The target is a BON domain-containing protein from unclassified Elusimicrobiota.

Target sequence: MFKTRRILSALLLAGLALTAACTRNVQDEDLSDPAVKARIEAQLRGLPDLDMRYVSVDVNSGTATISGIVSTREQQRTIDRVARRTRGVEQVLNNLLIQE

Starting antibody Fv, numbered sequentially along each chain: VH: QVQLVQSGAEVKKPGSSVKVSCKASGYTFSEFYMHWVRQAPGQGLEWIGYIFAGNGFDEYNQNFKDKATITADESTNTAYMELSSLRSEDTAFYFCAREKRALDYWGQGTTVTVSS VL: DIQLTQSPSSLSASVGDRVTMSCKSSQSDSNEEFFEATFAWYQQKPGKAPKLLIYWASRLQSGVPSRFSGSGSGTDFTLTISSLQPEDIATYYCHQYYDESTFGGGTKLEIK

Modelled complex:
């Protein structure tokens, strides 16, 4: 699994770190707004009951603004926790509305 | 510049209630989570709950759901924690703390003493 | 519920020593990256509020001396003081909010 830093980029990097082509610049600590936004969105897409068409994520300088409509308080709580536990998120602005 | 200033010490009888305040300054109060944490004398830290000041979203430690009520007043930049049905084991220091990345700023603490 | 177990519960060391203390999480098979992003260390001196030292498991809070460092991943985390100073006498707490927020029981550090 281990290799010189360069090529590594690809697979790494697969497991938690790898290299070349479009995988080349996987900075483990990429805290740019687009990277943090992508992290949040990736985790939200993994949630079984969430329709991402009604949830919007914006990140500005480590502040994540989560807007939209969810069906339950439990969905709101889960989205909130996902956003707050994402590396690079310094604070969350919780603008979700519950419409049952 | 961020400051959290808590209300003064309280001495209460069992069965009564108490409301502790935490006035925030130096940041946009409505944009941050505010936590409450207690510490019995000589003991560790115990999380009570939090509120997001902007919309009132809150969560509580299960052990405190029937004990504590957390609120926020945006017009005064003040968070509150009310403890009901006080018992001697509620004697503790109570802290408010802001969440940004972690609990980065803490109030000075409020002593609540419940004497039986 | 996630429980954090700190060890040792108390620790005695001399000025200039390298000091380490640990915090173990009861969480297993977790998403380790997210748990680390909710993990922090605090210093508390008698009669004072806790003070944040380390956030996101390993990042030094502004204004904290560089002799403090945090490390670890998964379920095992360590706070290190590279060269103990007299003003480091305190109780140290680990903290997480991956789920409901919890604190470790603390490690009381004393100078010999």
């Amino acid at each position: 699994m281990f290799k010189t830093r360069r090529i590594l980029s690809a697979l790494l990097l697969a497991g938690l770190a790898l290299t070349a082509a479009c995988t080349r610049n996987v900075q483990d600590e990429d805290l740019s707004d687009p990277a943090v936004k992508a992290r949040i969105e990736a985790q939200l897409r993994g949630l079984p009951d969430l329709d991402m068409r009604y949830v919007s994520v914006d990140v500005n300088s480590g502040t994540a603004t989560i807007s939209g409509i969810v069906s339950t308080r439990e969905q709101q709580r889960t989205i909130d926790r996902v956003a707050r536990r994402t590396r690079g998120v310094e604070q969350v602005l919780n603008n979700l509305l519950i419409q049952e | 510049q961020v400051q959290l200033v808590q209300s003064g010490a309280e001495v209460k009888k069992p069965g009564s209630s108490v409301k502790v305040s935490c006035k925030a300054s130096g940041y946009t109060f409505s944009e941050f989570y505010m936590h409450w944490v207690r510490q019995a004398p000589g003991q560790g830290l115990e999380w009570i709950g939090y509120i997001f000041a902007g919309n009132g979203f809150d969560e509580y430690n299960q052990n405190f759901k029937d004990k504590a009520t957390i609120t926020a007043d945006e017009s005064t930049n003040t968070a509150y924690m009310e403890l009901s049905s006080l018992r001697s084991e509620d004697t503790a220091f109570y802290f408010c703390a802001r969440e940004k990345r972690a609990l980065d700023y803490w109030g000075q603490g409020t002593t609540v003493t419940v004497s039986s | 519920d996630i429980q954090l177990t700190q060890s040792p519960s108390s620790l005695s060391a001399s000025v200039g020593d390298r000091v380490t203390m640990s915090c173990k999480s009861s969480q297993s098979d977790s998403n380790e990256e997210f748990f680390e992003a909710t993990f922090a260390w605090y210093q508390q001196k008698p009669g004072k509020a806790p003070k944040l030292l380390i956030y996101w498991a390993s990042r030094l809070q502004s204004g904290v001396p560089s002799r403090f460092s945090g490390s670890g991943s998964g379920t095992d985390f360590t706070l290190t003081i590279s060269s103990l100073q007299p003003e480091d006498i305190a109780t140290y707490y680990c903290h997480q909010y991956y789920d409901e927020s919890t604190f470790g029981g603390g490690t009381k550090l004393e100078i010999k």

Every structure and binding outcome here was computed, not measured in an experiment.

## Variant 1: light Y98->R

Light Y98 rested against target R85. One would expect the Y98->R variant to bind more tightly than the starting design, and it became the baseline. The pose shifted, and R98 hydrogen-bonded to R85 through its backbone. That bond needs no arginine, so the repositioning may have mattered more than the charge.

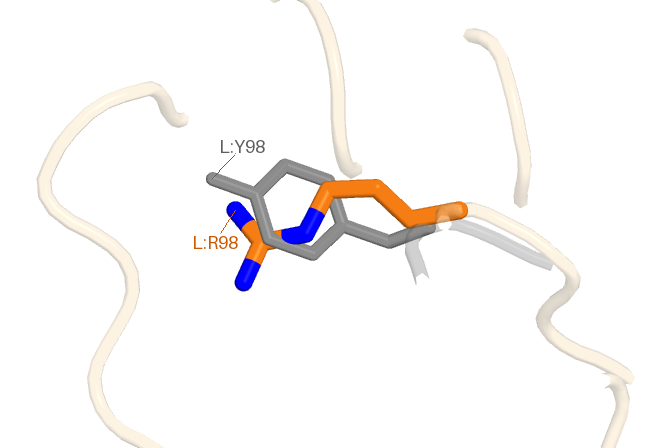
Light Y98->R, with no target residue near enough to draw; close-ups show old side chains gray, new ones orange and target residues blue. These views use one predicted model apiece and draw its polar contacts as dashes; the text follows the consensus of the predictions, so the two can differ.

## Variant 2: heavy F52->Y + E59->R

Heavy F52 lay against target R84, and heavy E59 formed a salt bridge with R81. This pair was predicted to underperform the baseline badly. Y52 added a hydrogen bond to R84, but R59 paired with target E74 instead and the pose moved. Reversing a charge beside an arginine-rich helix was a plausible cause.

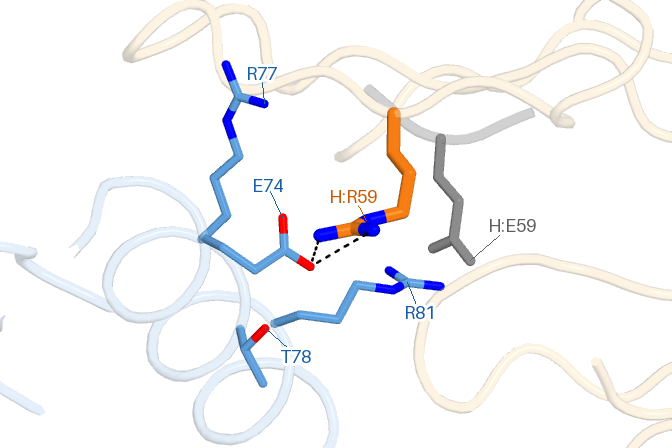
Heavy E59->R with target E74, R77, T78 and R81.

## Variant 3: heavy E99->Q

Heavy E99 made a salt bridge with target R85. The prediction for E99->Q: a far worse binder. Glutamine only grazed R84, and the pose shifted. Since the two side chains are similar in size, the missing negative charge probably explained the loss.

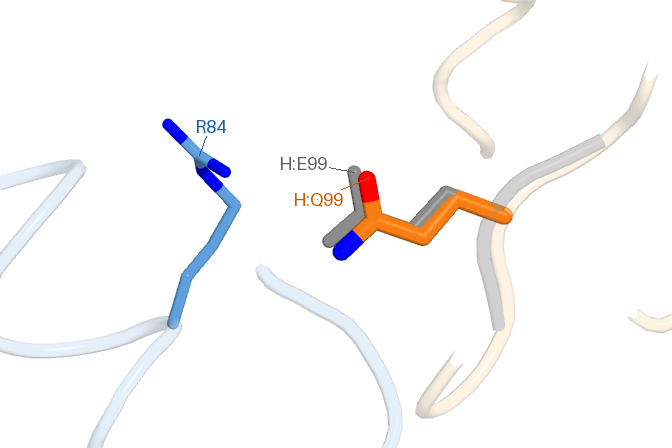
Heavy E99->Q with target R84.

## Variant 4: light F34->L + Y97->W

Light F34 touched target Q43, V82 and R85, while light Y97 met R85 through packing and a backbone hydrogen bond. With both mutations in place, predicted affinity was lower. W97 kept its predecessor's contacts, but L34 reached only Q43, and the shifted pose lost heavy E99's salt bridge to R85. Leucine may have covered too little surface.

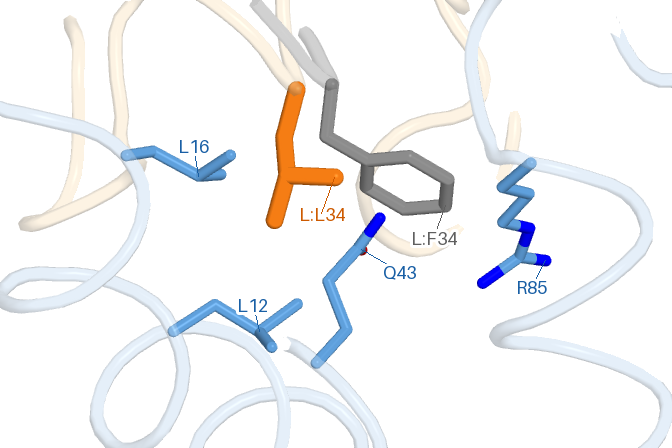
Light F34->L with target L12, L16, Q43 and R85.

## Variant 5: heavy Y33->L + light N31->S

Heavy Y33 hydrogen-bonded to target D80 and leaned on R81 and R84; light N31 hydrogen-bonded to Q43. One would expect this variant to bind about as tightly as the baseline, which stayed in place. L33 retained only R84, and S31 scarcely reached Q43, suggesting that neither hydrogen bond was essential.

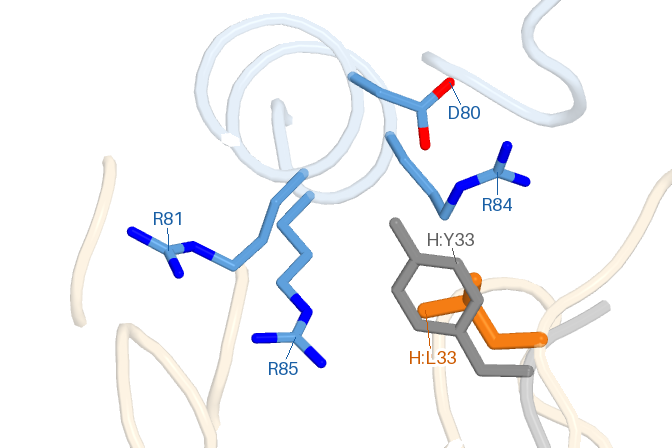
Heavy Y33->L with target D80, R81, R84 and R85.

## Variant 6: light F34->N + E36->K

Light F34 spanned target Q43, V82 and R85, and light E36 bridged to R24 and R87. Carrying both mutations, the binder fell far short of the baseline in predicted binding. N34 hydrogen-bonded to Q43 but left the other two, while K36 hardly met R87. Losing the ring, the salt bridges or both could have been responsible.

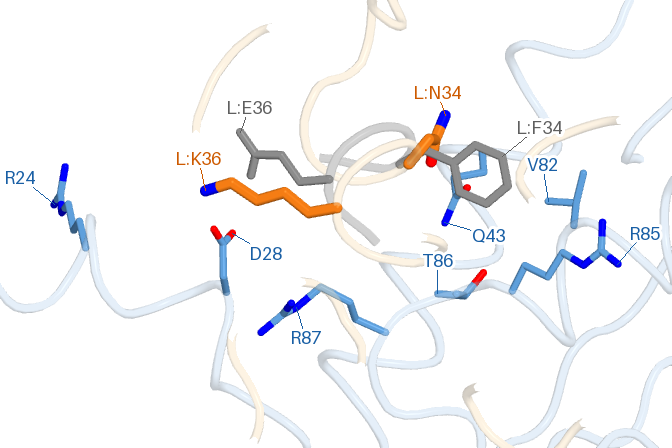
Light F34->N + E36->K with target R24, Q43, V82, R85 and R87.

## Variant 7: light F34->V + A37->V

Light F34 again started against target Q43, V82 and R85, with light A37 against R87. The computed verdict: a much worse binder. In a shifted pose, V34 held only R85, although V37 touched both R85 and R87. Every F34 replacement had narrowed its reach, hinting that the large ring mattered, though none came alone.

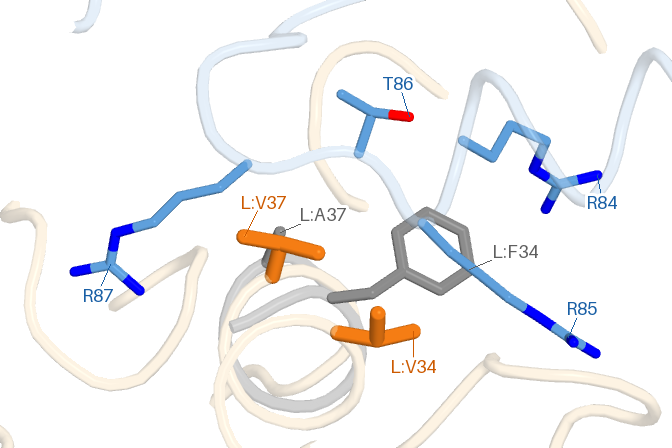
Light F34->V + A37->V with target R84, R85, T86 and R87.

## Variant 8: heavy Y33->R + F57->M

Heavy Y33 contacted target D80, R81 and R84, and heavy F57 covered R73, Q76, R77 and D80. Once both mutations were in, predicted affinity rose, making this the baseline. R33 formed a salt bridge with D80 and a hydrogen bond to the V92 backbone, perhaps offsetting its closeness to positive R84. Flexible M57 traded R73 for N94. Either could have helped by engaging helix and strand together.

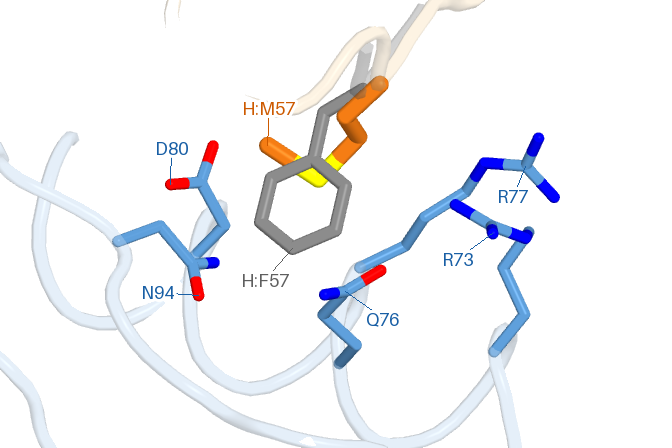
Heavy F57->M with target R73, Q76, R77, D80 and N94.

## Variant 9: heavy E59->Q + light T38->D

Heavy E59 touched target R77 and bridged to R81; light T38 sat against R85. One would expect this variant to bind more weakly than the baseline. D38 gained salt bridges to R84 and R85, but Q59 lost the one to R81. The pose also shifted, breaking backbone bonds to target V92 and E90, which may have outweighed the new charge pairs.

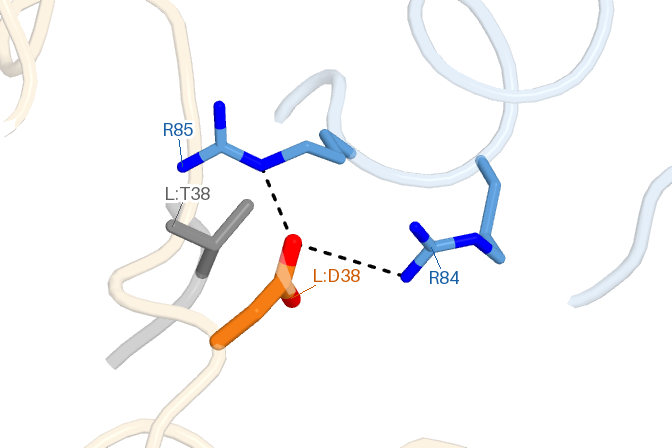
Light T38->D with target R84 and R85.

## Variant 10: heavy K100->Y

Heavy K100 lay along target E90 and formed a salt bridge with it. The tyrosine version roughly matched the baseline in predicted binding and was not kept. Y100 hydrogen-bonded to E90 and also touched Q91, so a positive charge seemed optional here.

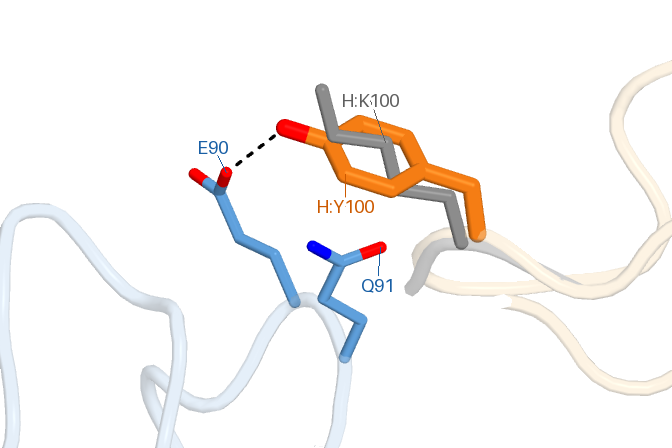
Heavy K100->Y with target E90 and Q91.

## Variant 11: heavy R101->W

Heavy R101 held target E90 through packing, a salt bridge and a backbone-to-backbone hydrogen bond. For R101->W, the prediction was a worse binder. Tryptophan kept only the packing, and light W56 lost touch with E90 too. Bulk apparently could not replace arginine's polar grip.

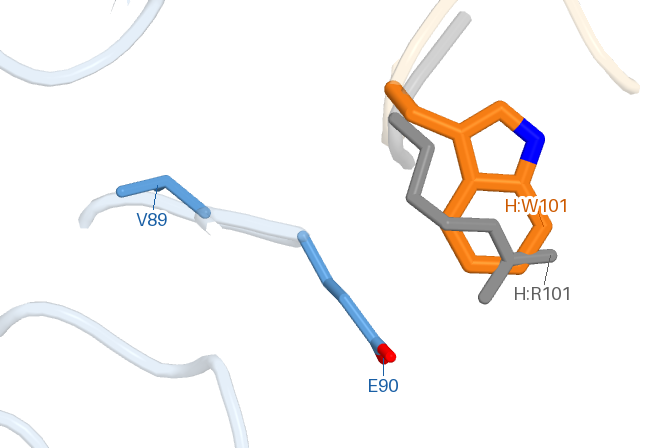
Heavy R101->W with target V89 and E90.

## Variant 12: light W56->Y + D99->P

Light W56 rested on target G88 and E90, and light D99 bridged to R85. With these mutations, computed affinity dropped sharply. Y56 touched R87 and hydrogen-bonded to the backbone of G88 and V89, while P99 only brushed R81. Proline removed a charge and restricts backbone shape, making it a likely but unproven culprit.

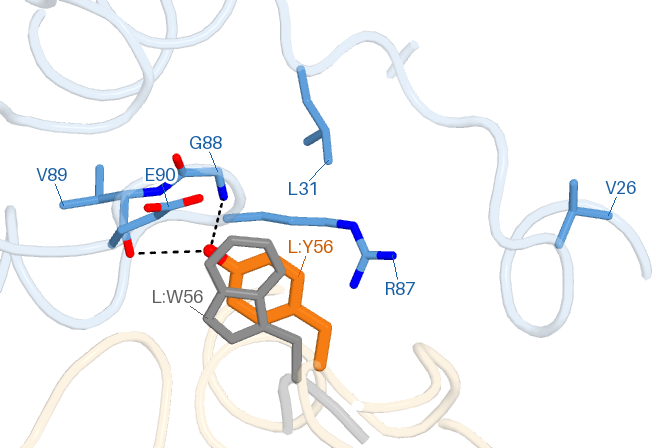
Light W56->Y with target R87, G88, V89 and E90.

## Variant 13: heavy F52->I

Heavy F52 sat against target N94. One would expect F52->I to weaken binding relative to the baseline. Isoleucine found no lasting contact, heavy R33 lost its bond to V92, and heavy M57 left N94. The ring probably helped seat its neighbors against the strand.

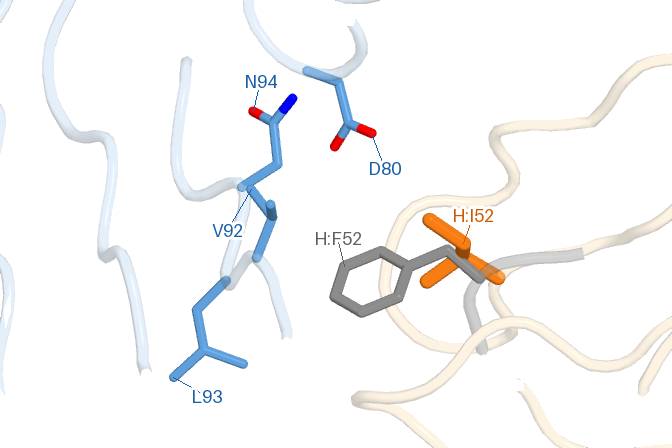
Heavy F52->I with target D80, V92, L93 and N94.

## Variant 14: heavy K100->R + light W56->T

Heavy K100 bridged to target E90, and light W56 covered G88 and E90. This binder was predicted to perform about like the baseline, which was retained. R100 skimmed E90 and Q91, and T56 had no consistent partner. New hydrogen bonds to target Q91, N94 and R87 in a shifted pose may have compensated.

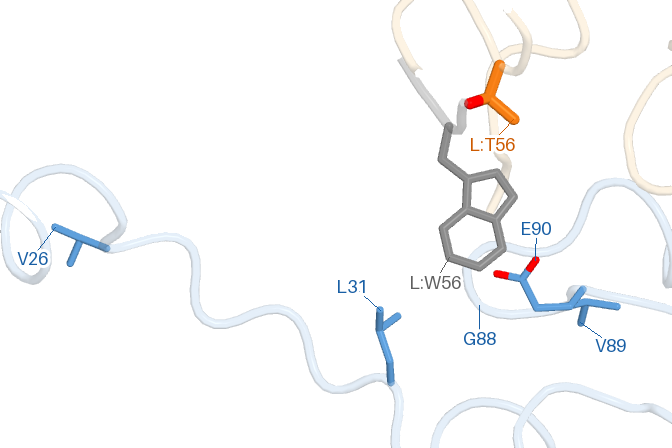
Light W56->T with target V26, L31, G88, V89 and E90.

## Variant 15: heavy R33->F + Y50->E

Heavy R33 linked target D80 and V92 while touching R84, as heavy Y50 also did. The modelled result: a worse binder. F33 lay against R81, R84 and R85, and E50 bridged to R81 and R85. However, the pose moved and contacts with Q91 through N94 fell away, suggesting that extra helix contacts could not replace the strand.

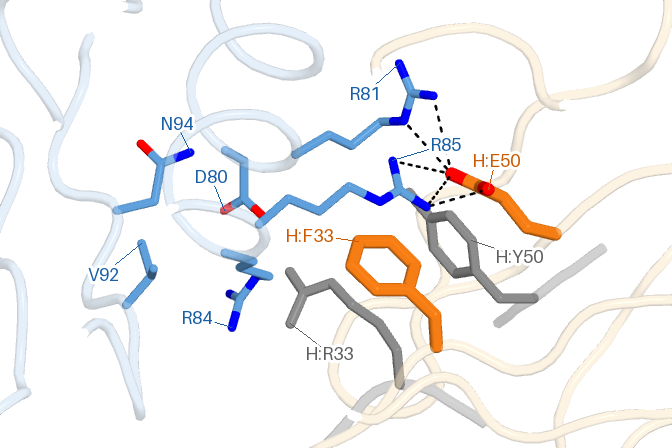
Heavy R33->F + Y50->E with target D80, R81, R84, R85, V92 and N94.

## Variant 16: light Y97->F + R98->Y

Light Y97 just grazed target R84, while light R98 touched R85 and hydrogen-bonded to it through its backbone. With both mutations in, predicted affinity was higher, and the variant was kept. F97 settled against R84, and the restored Y98 preserved both R85 contacts. Closer aromatic packing or one less positive charge near these arginines could explain the gain.

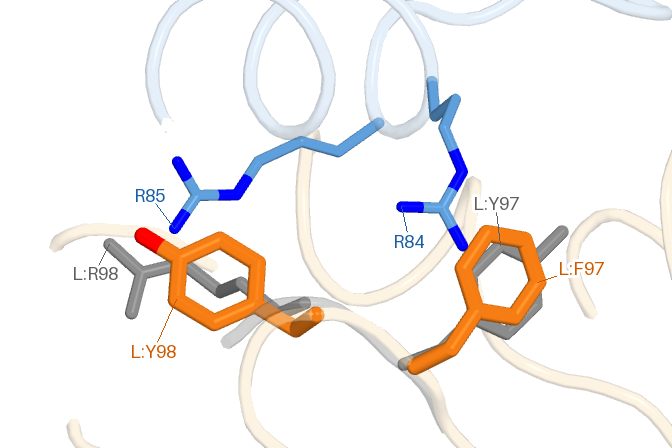
Light Y97->F + R98->Y with target R84 and R85.

## What this target wants

Variant 16 was the best overall, with a confidently modelled interface and far better predicted binding than the start. Its net mutations were heavy Y33->R + heavy F57->M + light Y97->F.

Final sequence: VH: QVQLVQSGAEVKKPGSSVKVSCKASGYTFSEFRMHWVRQAPGQGLEWIGYIFAGNGMDEYNQNFKDKATITADESTNTAYMELSSLRSEDTAFYFCAREKRALDYWGQGTTVTVSS VL: DIQLTQSPSSLSASVGDRVTMSCKSSQSDSNEEFFEATFAWYQQKPGKAPKLLIYWASRLQSGVPSRFSGSGSGTDFTLTISSLQPEDIATYYCHQFYDESTFGGGTKLEIK

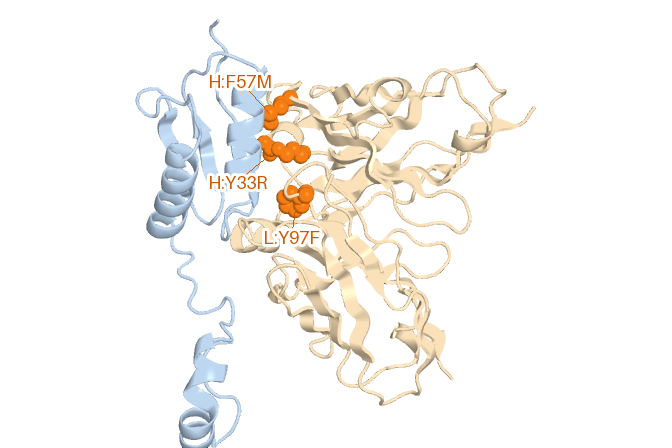
The final complex, with the target pale blue, the binder pale orange and side chains differing from the start as orange spheres.

The predictions favor meeting the target's arginine-rich helix, R77 through R85, with acids and aromatic rings: glutamates at heavy 59 and 99, phenylalanines at light 34 and 97, and tyrosine at light 98. Positive charge suits positions facing target acids, with heavy R101 at E90 and heavy R33 at D80. Heavy F52 and flexible M57 cover target N94 on the strand. The single mutations gave the clearest support to heavy E99, R101 and F52, while heavy 100 was tolerant.

The predictions argue against removing acids that face the target's arginines, shrinking light F34, or adding helix salt bridges at the expense of contacts from target E90 through N94.